# A nanobody against a STAS domain protein

The target is a STAS domain-containing protein from Alphaproteobacteria, possibly a single domain of it: MIMPKVQIHVDKEHTVHIDIAGPLNHTTWAAIRRECHELDDLRVVRVNLAGVQSIDSAGIGVLLMIRECAEKKNGRVMITGAMKNPNVNQIVKLAHLDKIFTIE

The starting binder is a nanobody (VHH): EVQLVESGGGLVQTGGSLRLSCTASGSISSFDGLGWYRQVPGTQYELVAGIWDFGFTRYEDSVKGRFTISRDNAKNTLYLQMNSLKPEDTGMYYCAGLILRTVKISWGQGTQVTVSS

Backbone model:
Amino acid sequence: MIMPKVQIHVDKEHTVHIDIAGPLNHTTWAAIRRECHELDDLRVVRVNLAGVQSIDSAGIGVLLMIRECAEKKNGRVMITGAMKNPNVNQIVKLAHLDKIFTIE
Amino acid sequence: EVQLVESGGGLVQTGGSLRLSCTASGSISSFDGLGWYRQVPGTQYELVAGIWDFGFTRYEDSVKGRFTISRDNAKNTLYLQMNSLKPEDTGMYYCAGLILRTVKISWGQGTQVTVSS
């Protein structure tokens, strides 16, 4: 069983970085939920998918929940590392995720 | 392979309504997402509306508020309710099913929608 790894840090410019490695699925939300609700400043959130090995529909749902959380606090979410990661880029193209998310 | 068959297209006047149906030969629950695409001949396919297995829907900007996507898993059917139709909605409409694990999309054969002025 491959478990998701999530690292969250805030840089000097107050950008929240969420780095996801391994599977992006329903278990990924548990790793993020507390931080999403408890961080005071979510004005800029960058979700890095460079280390993602797989993604299912529940994983798309997790990204939507992160976006909703930031937007409730007047923030915005950017997806990074997706174009360089074939495991994710294929899904971005297939599901037109650029219509749903801001992706670099 | 699950086959998808569209129906409900036709000729309608501007301002009219149509309801498209897409029936699957197997279970539509096997798809992570379902959607309607359209194409004007000589152009690229455009995602009109999509629905994920967890219920999230999305719409192309020009159809928001006029089109509603829905599904009935018991009937193995995906629907597109199209209201307030405009001539620019004219095109061939395709049902599509997405399986993320295999990065695969299954297409229907299409149903023509023609909106006259």

The site is largely helical. The target presents the nonpolar side chains of Ile60, Leu64, Ile91, Leu94, Ala95 and Ile100, together with polar residues such as Ser57, Arg67, Gln90 and His96. The nanobody meets it mainly through CDR2 and CDR3, while framework residues Tyr37 and Leu47 touch target His96.

Numbering runs sequentially along each chain and follows no antibody scheme. Each round compares one replacement in the binder with the baseline, the best design so far. All structures and binding effects here come from computation, not measurement.

Round 1. Phe54→Gly, in CDR2, is expected to hurt. The phenyl ring lies against target Ser57, Ile60, Gly61 and Leu64, and the variant has no reliably modelled pose. Glycine probably leaves this mostly nonpolar patch uncovered, and it may also loosen the loop.

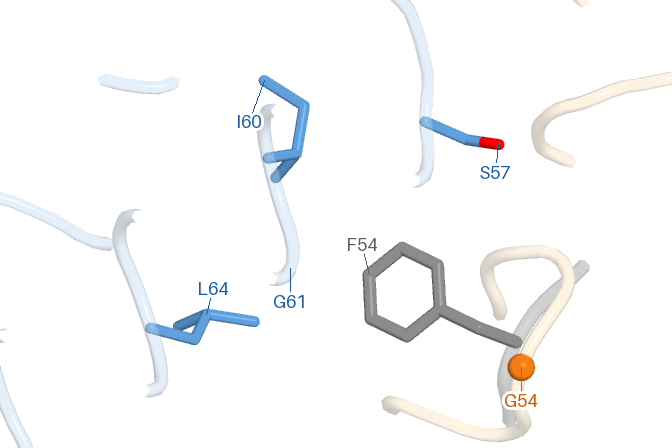
Phe54→Gly, overlaid on the baseline pose near target Ser57, Ile60, Gly61 and Leu64, with the old side chain gray, the new residue orange and target residues blue. Throughout, dashed lines are the polar contacts of just the one model drawn; some don't hold up in repeat predictions, and the text doesn't count them.

Round 2. With Phe54→Ser, predicted affinity is lower, and the binder's placement is again uncertain. A small polar side chain seems a poor substitute for a ring that reaches across target Ile60 and Leu64.

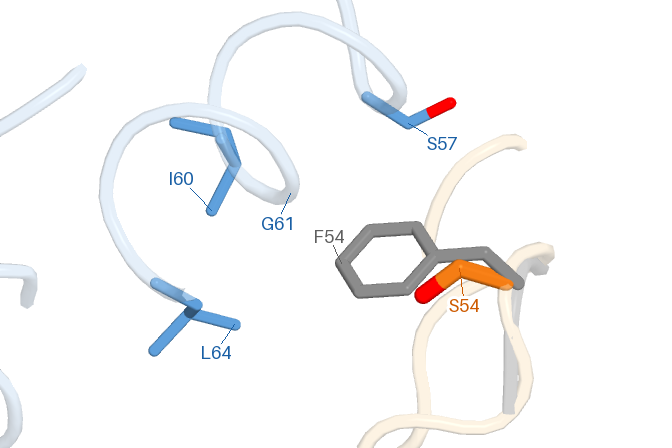
Phe54→Ser, overlaid on the baseline pose near target Ser57, Ile60, Gly61 and Leu64.

Round 3. Phe54→Arg also lowers predicted affinity, and no dependable pose emerges. Arginine has ample length, but it would bring a charge to the same hydrophobic patch. Size alone appears insufficient here.

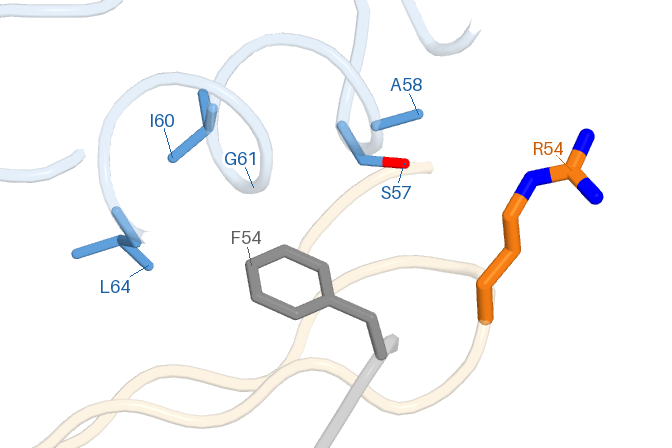
Phe54→Arg beside target Ser57, Ala58, Ile60, Gly61 and Leu64.

Round 4. In CDR1, Asp32→Ser is expected to hurt. The aspartate rests against target Ser57, while the variant cannot be placed with confidence. The shorter, neutral side chain may give up that contact, though this is thin evidence for a cause.

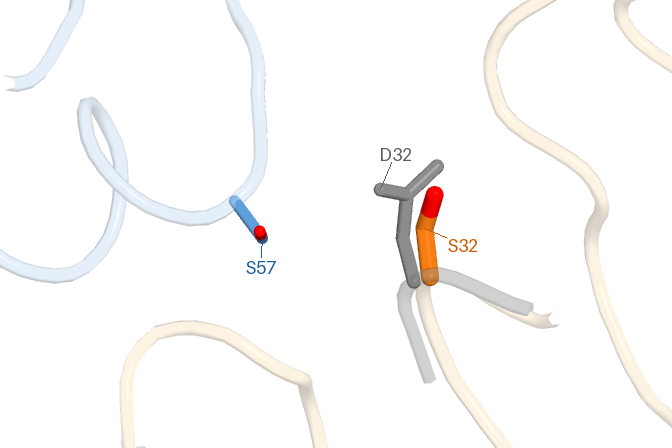
Asp32→Ser, overlaid on the baseline pose near target Ser57.

Round 5. Predicted affinity is lower after Phe56→Ile in CDR2. The original ring leans on target Leu64, and without it the modelled complex is uncertain. Isoleucine is still hydrophobic, so the missing quality is probably the reach or flat face of an aromatic ring.

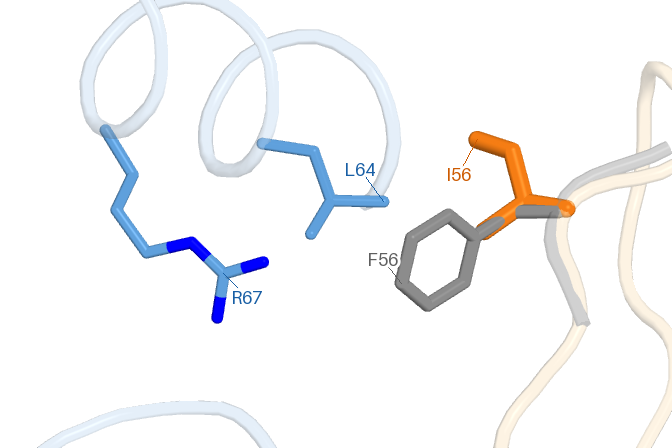
Phe56→Ile, overlaid on the baseline pose near target Leu64 and Arg67.

Round 6. Leu98→Ile, in CDR3, is expected to help. Both isomers sit against target Leu94 and Ala95, so the contacts do not explain the gain. Branching closer to the backbone may refine the fit or steady the loop. The baseline now carries Ile98.

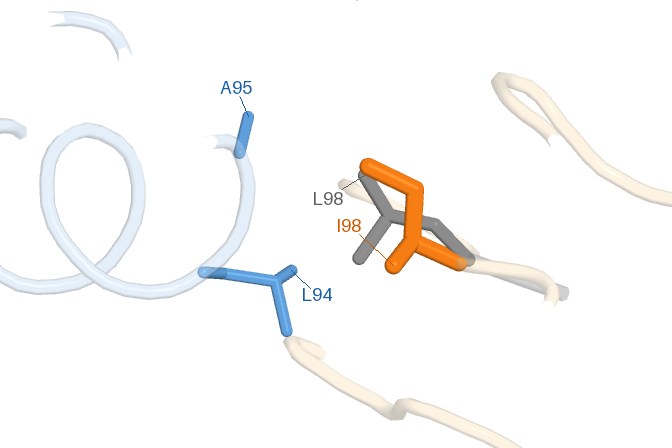
Leu98→Ile beside target Leu94 and Ala95.

Round 7. Leu100→Tyr, also in CDR3, gives much lower predicted affinity. The leucine nestles against target Asp56, Ser57 and Ile91, whereas the tyrosine variant finds no convincing pose. A rigid ring with a polar tip may fit badly in a space that accommodates a branched aliphatic group.

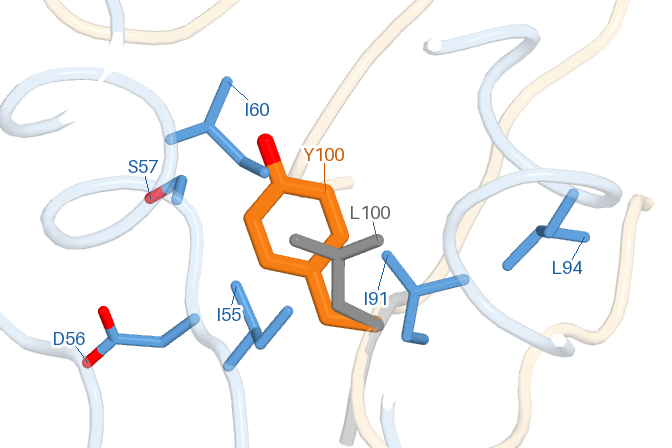
Leu100→Tyr, overlaid on the baseline pose near target Asp56, Ser57, Ile60 and Ile91.

Round 8. Ile99→Pro is expected to hurt greatly. This CDR3 isoleucine only grazes target Leu94, so lost contact hardly accounts for the result or for the variant's uncertain placement. Proline restricts the backbone and removes an amide hydrogen, which could distort the loop that presents binder Ile98 and Leu100.

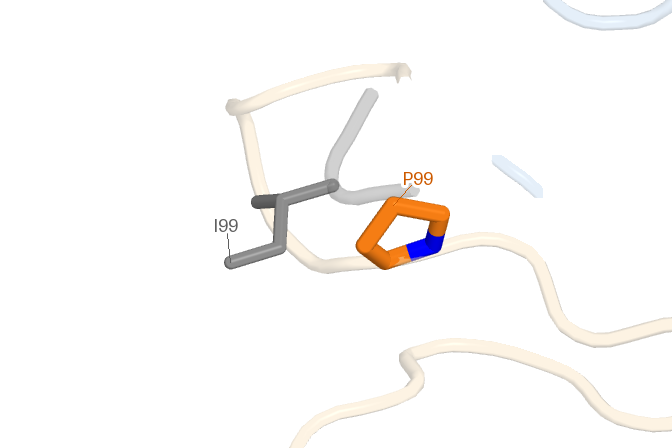
Ile99→Pro, with no target residue near enough to be drawn.

Round 9. For Leu100→His, predicted affinity is far lower, again without a trustworthy pose. Histidine is smaller than tyrosine, yet it too is flat and partly polar. The two results suggest that the space between target Asp56, Ser57 and Ile91 suits leucine's shape and nonpolar character.

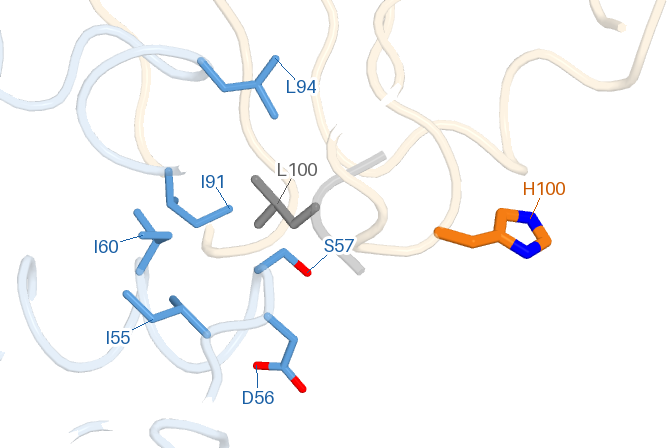
Leu100→His, overlaid on the baseline pose near target Asp56, Ser57, Ile60 and Ile91.

Round 10. Phe56→Ile, now on the baseline containing Ile98, is expected to hurt badly. The ring that meets target Leu64 is gone, and the pose is once more unresolved. The earlier change in CDR3 apparently cannot make up for this loss in CDR2.

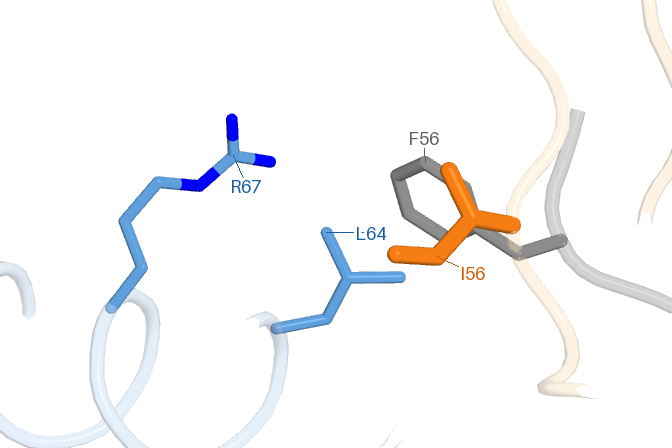
Phe56→Ile, overlaid on the Ile98 baseline's pose near target Leu64 and Arg67.

Round 11. With Ile105→Val in CDR3, predicted affinity is much lower. The isoleucine touches target Leu94, and the valine variant has no secure placement. Only one carbon is removed, which suggests that this contact, or the loop's own packing, depends on a close fit.

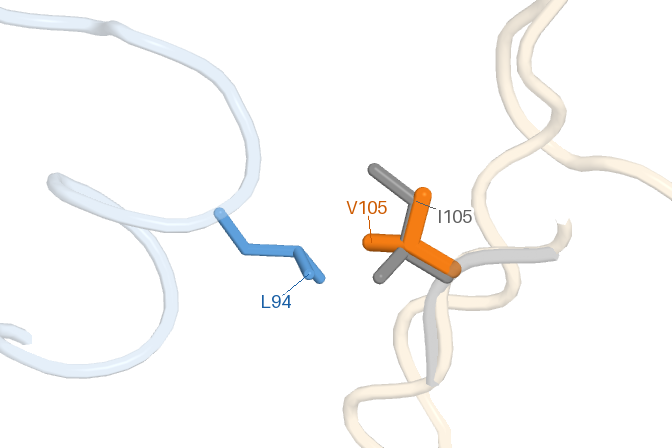
Ile105→Val beside target Leu94.

Round 12. Asp53→Asn, in CDR2, is expected to hurt severely. The carboxylate forms a hydrogen bond with target Ser57, and the amide version yields no reliable complex. Asparagine is nearly the same size but is neutral and a weaker acceptor, so the charge probably matters.

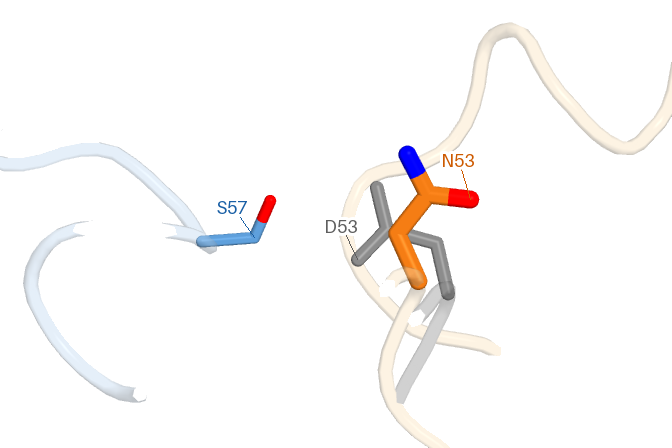
Asp53→Asn beside target Ser57.

Round 13. Phe54→Tyr brings a large drop in predicted affinity and leaves the pose in doubt. The ring remains, but its added hydroxyl may crowd the patch around target Ile60, Gly61 and Leu64 or be buried without a partner. Taken with glycine, serine and arginine, this points to a need for a closely fitting, wholly nonpolar ring.

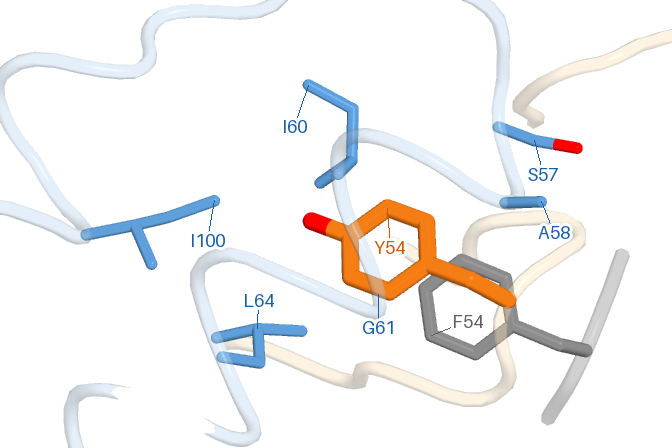
Phe54→Tyr, overlaid on the baseline pose near target Ser57, Ile60, Gly61, Leu64 and Ile100.

Round 14. After Ile105→Met, predicted affinity is lower, though by less than with valine. Methionine still reaches target Leu94, so the contacts alone do not account for the loss. Isoleucine may offer the best mix of reach and rigidity, valine being shorter and methionine more flexible.

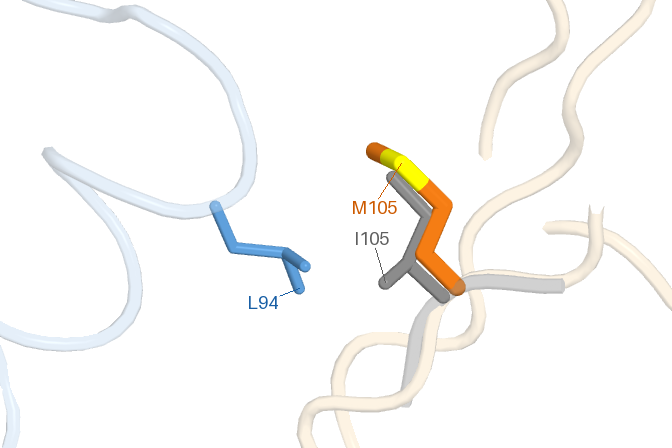
Ile105→Met beside target Leu94.

Round 15. Phe56→Tyr is expected to help. The ring keeps its place against target Leu64, and the tyrosine adds a hydrogen bond to target Arg67. Nearby, binder Arg58 gains a hydrogen bond to the backbone of target His96. The hydroxyl probably suits position 56 because, unlike at position 54, it finds a polar partner. Tyr56 joins Ile98 in the baseline.

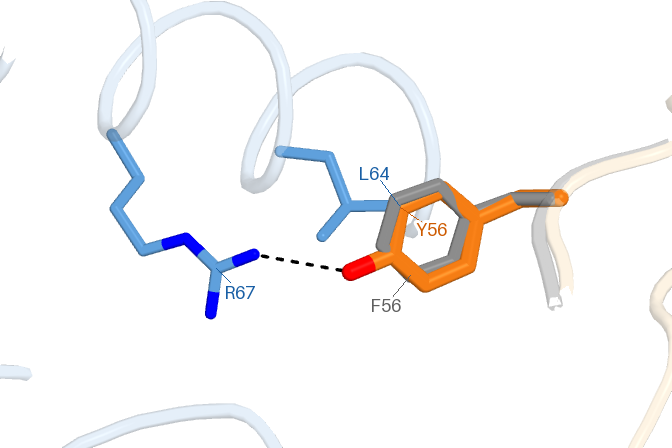
Phe56→Tyr beside target Leu64 and Arg67.

Round 16. Val103→Leu, in CDR3, leaves predicted affinity far lower. In the baseline, valine touches target Gln90 and Leu94. Leucine keeps Gln90 but exchanges Leu94 for Ile91. The longer side chain may sit awkwardly against this helix, although the exchange alone does not explain so large a loss.

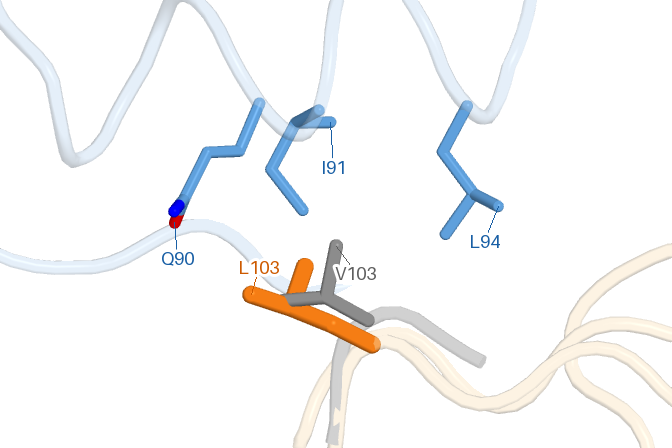
Val103→Leu beside target Gln90, Ile91 and Leu94.

Round 17. With Arg58→Ile in CDR2, predicted affinity is higher. The arginine's hydrogen bonds to the backbone of target Ala95 and His96 disappear, while contact with target Ile100 remains. Binder Trp52 gains contacts with target Ser57 and Leu97, and binder Tyr56 now reaches target Ile100, though binder Val103 loses touch with target Leu94. A compact nonpolar residue may let the neighbouring rings settle closer, outweighing the lost bonds. Ile58 is kept.

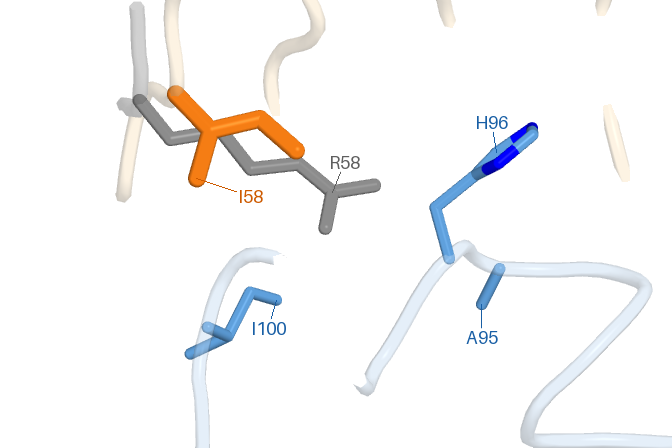
Arg58→Ile beside target Ala95, His96 and Ile100.

The best design combines Phe56→Tyr, Arg58→Ile and Leu98→Ile. Its interface is modelled with confidence, and its predicted affinity is far higher than that of the starting nanobody.

Its sequence is: EVQLVESGGGLVQTGGSLRLSCTASGSISSFDGLGWYRQVPGTQYELVAGIWDFGYTIYEDSVKGRFTISRDNAKNTLYLQMNSLKPEDTGMYYCAGIILRTVKISWGQGTQVTVSS

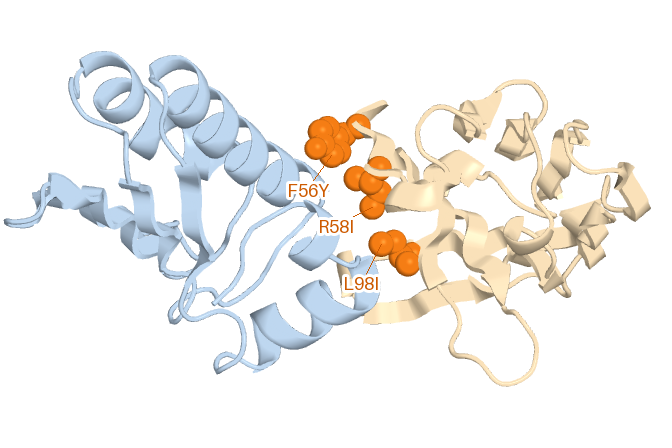
The final complex, with the target pale blue, the binder pale orange and the side chains of binder Tyr56, Ile58 and Ile98 as orange spheres.

For this target, the predictions favor closely fitted hydrophobic side chains, with polar groups placed where they have partners. In CDR2, that means Phe54 over target Ile60, Gly61 and Leu64, Tyr56 spanning target Leu64 and Arg67, and a nonpolar Ile58 against target Ile100. Acidic side chains are preferred at binder positions 32 and 53, beside target Ser57. Binder Trp52 makes broad contact, and binder Tyr37 and Leu47 meet target His96, but none of these is tested by replacement.

In CDR3, the predictions favor aliphatic residues of particular shapes: Ile98 and Ile105 against target Leu94, Leu100 against target Ser57 and Ile91, and a compact Val103 beside target Gln90. They argue against small, charged or hydroxyl-bearing residues at binder position 54, loss of the ring at 56, proline at 99 and polar rings at 100. Even conservative changes call for care, since Asp53→Asn, Val103→Leu and Ile105→Val are each expected to weaken binding greatly.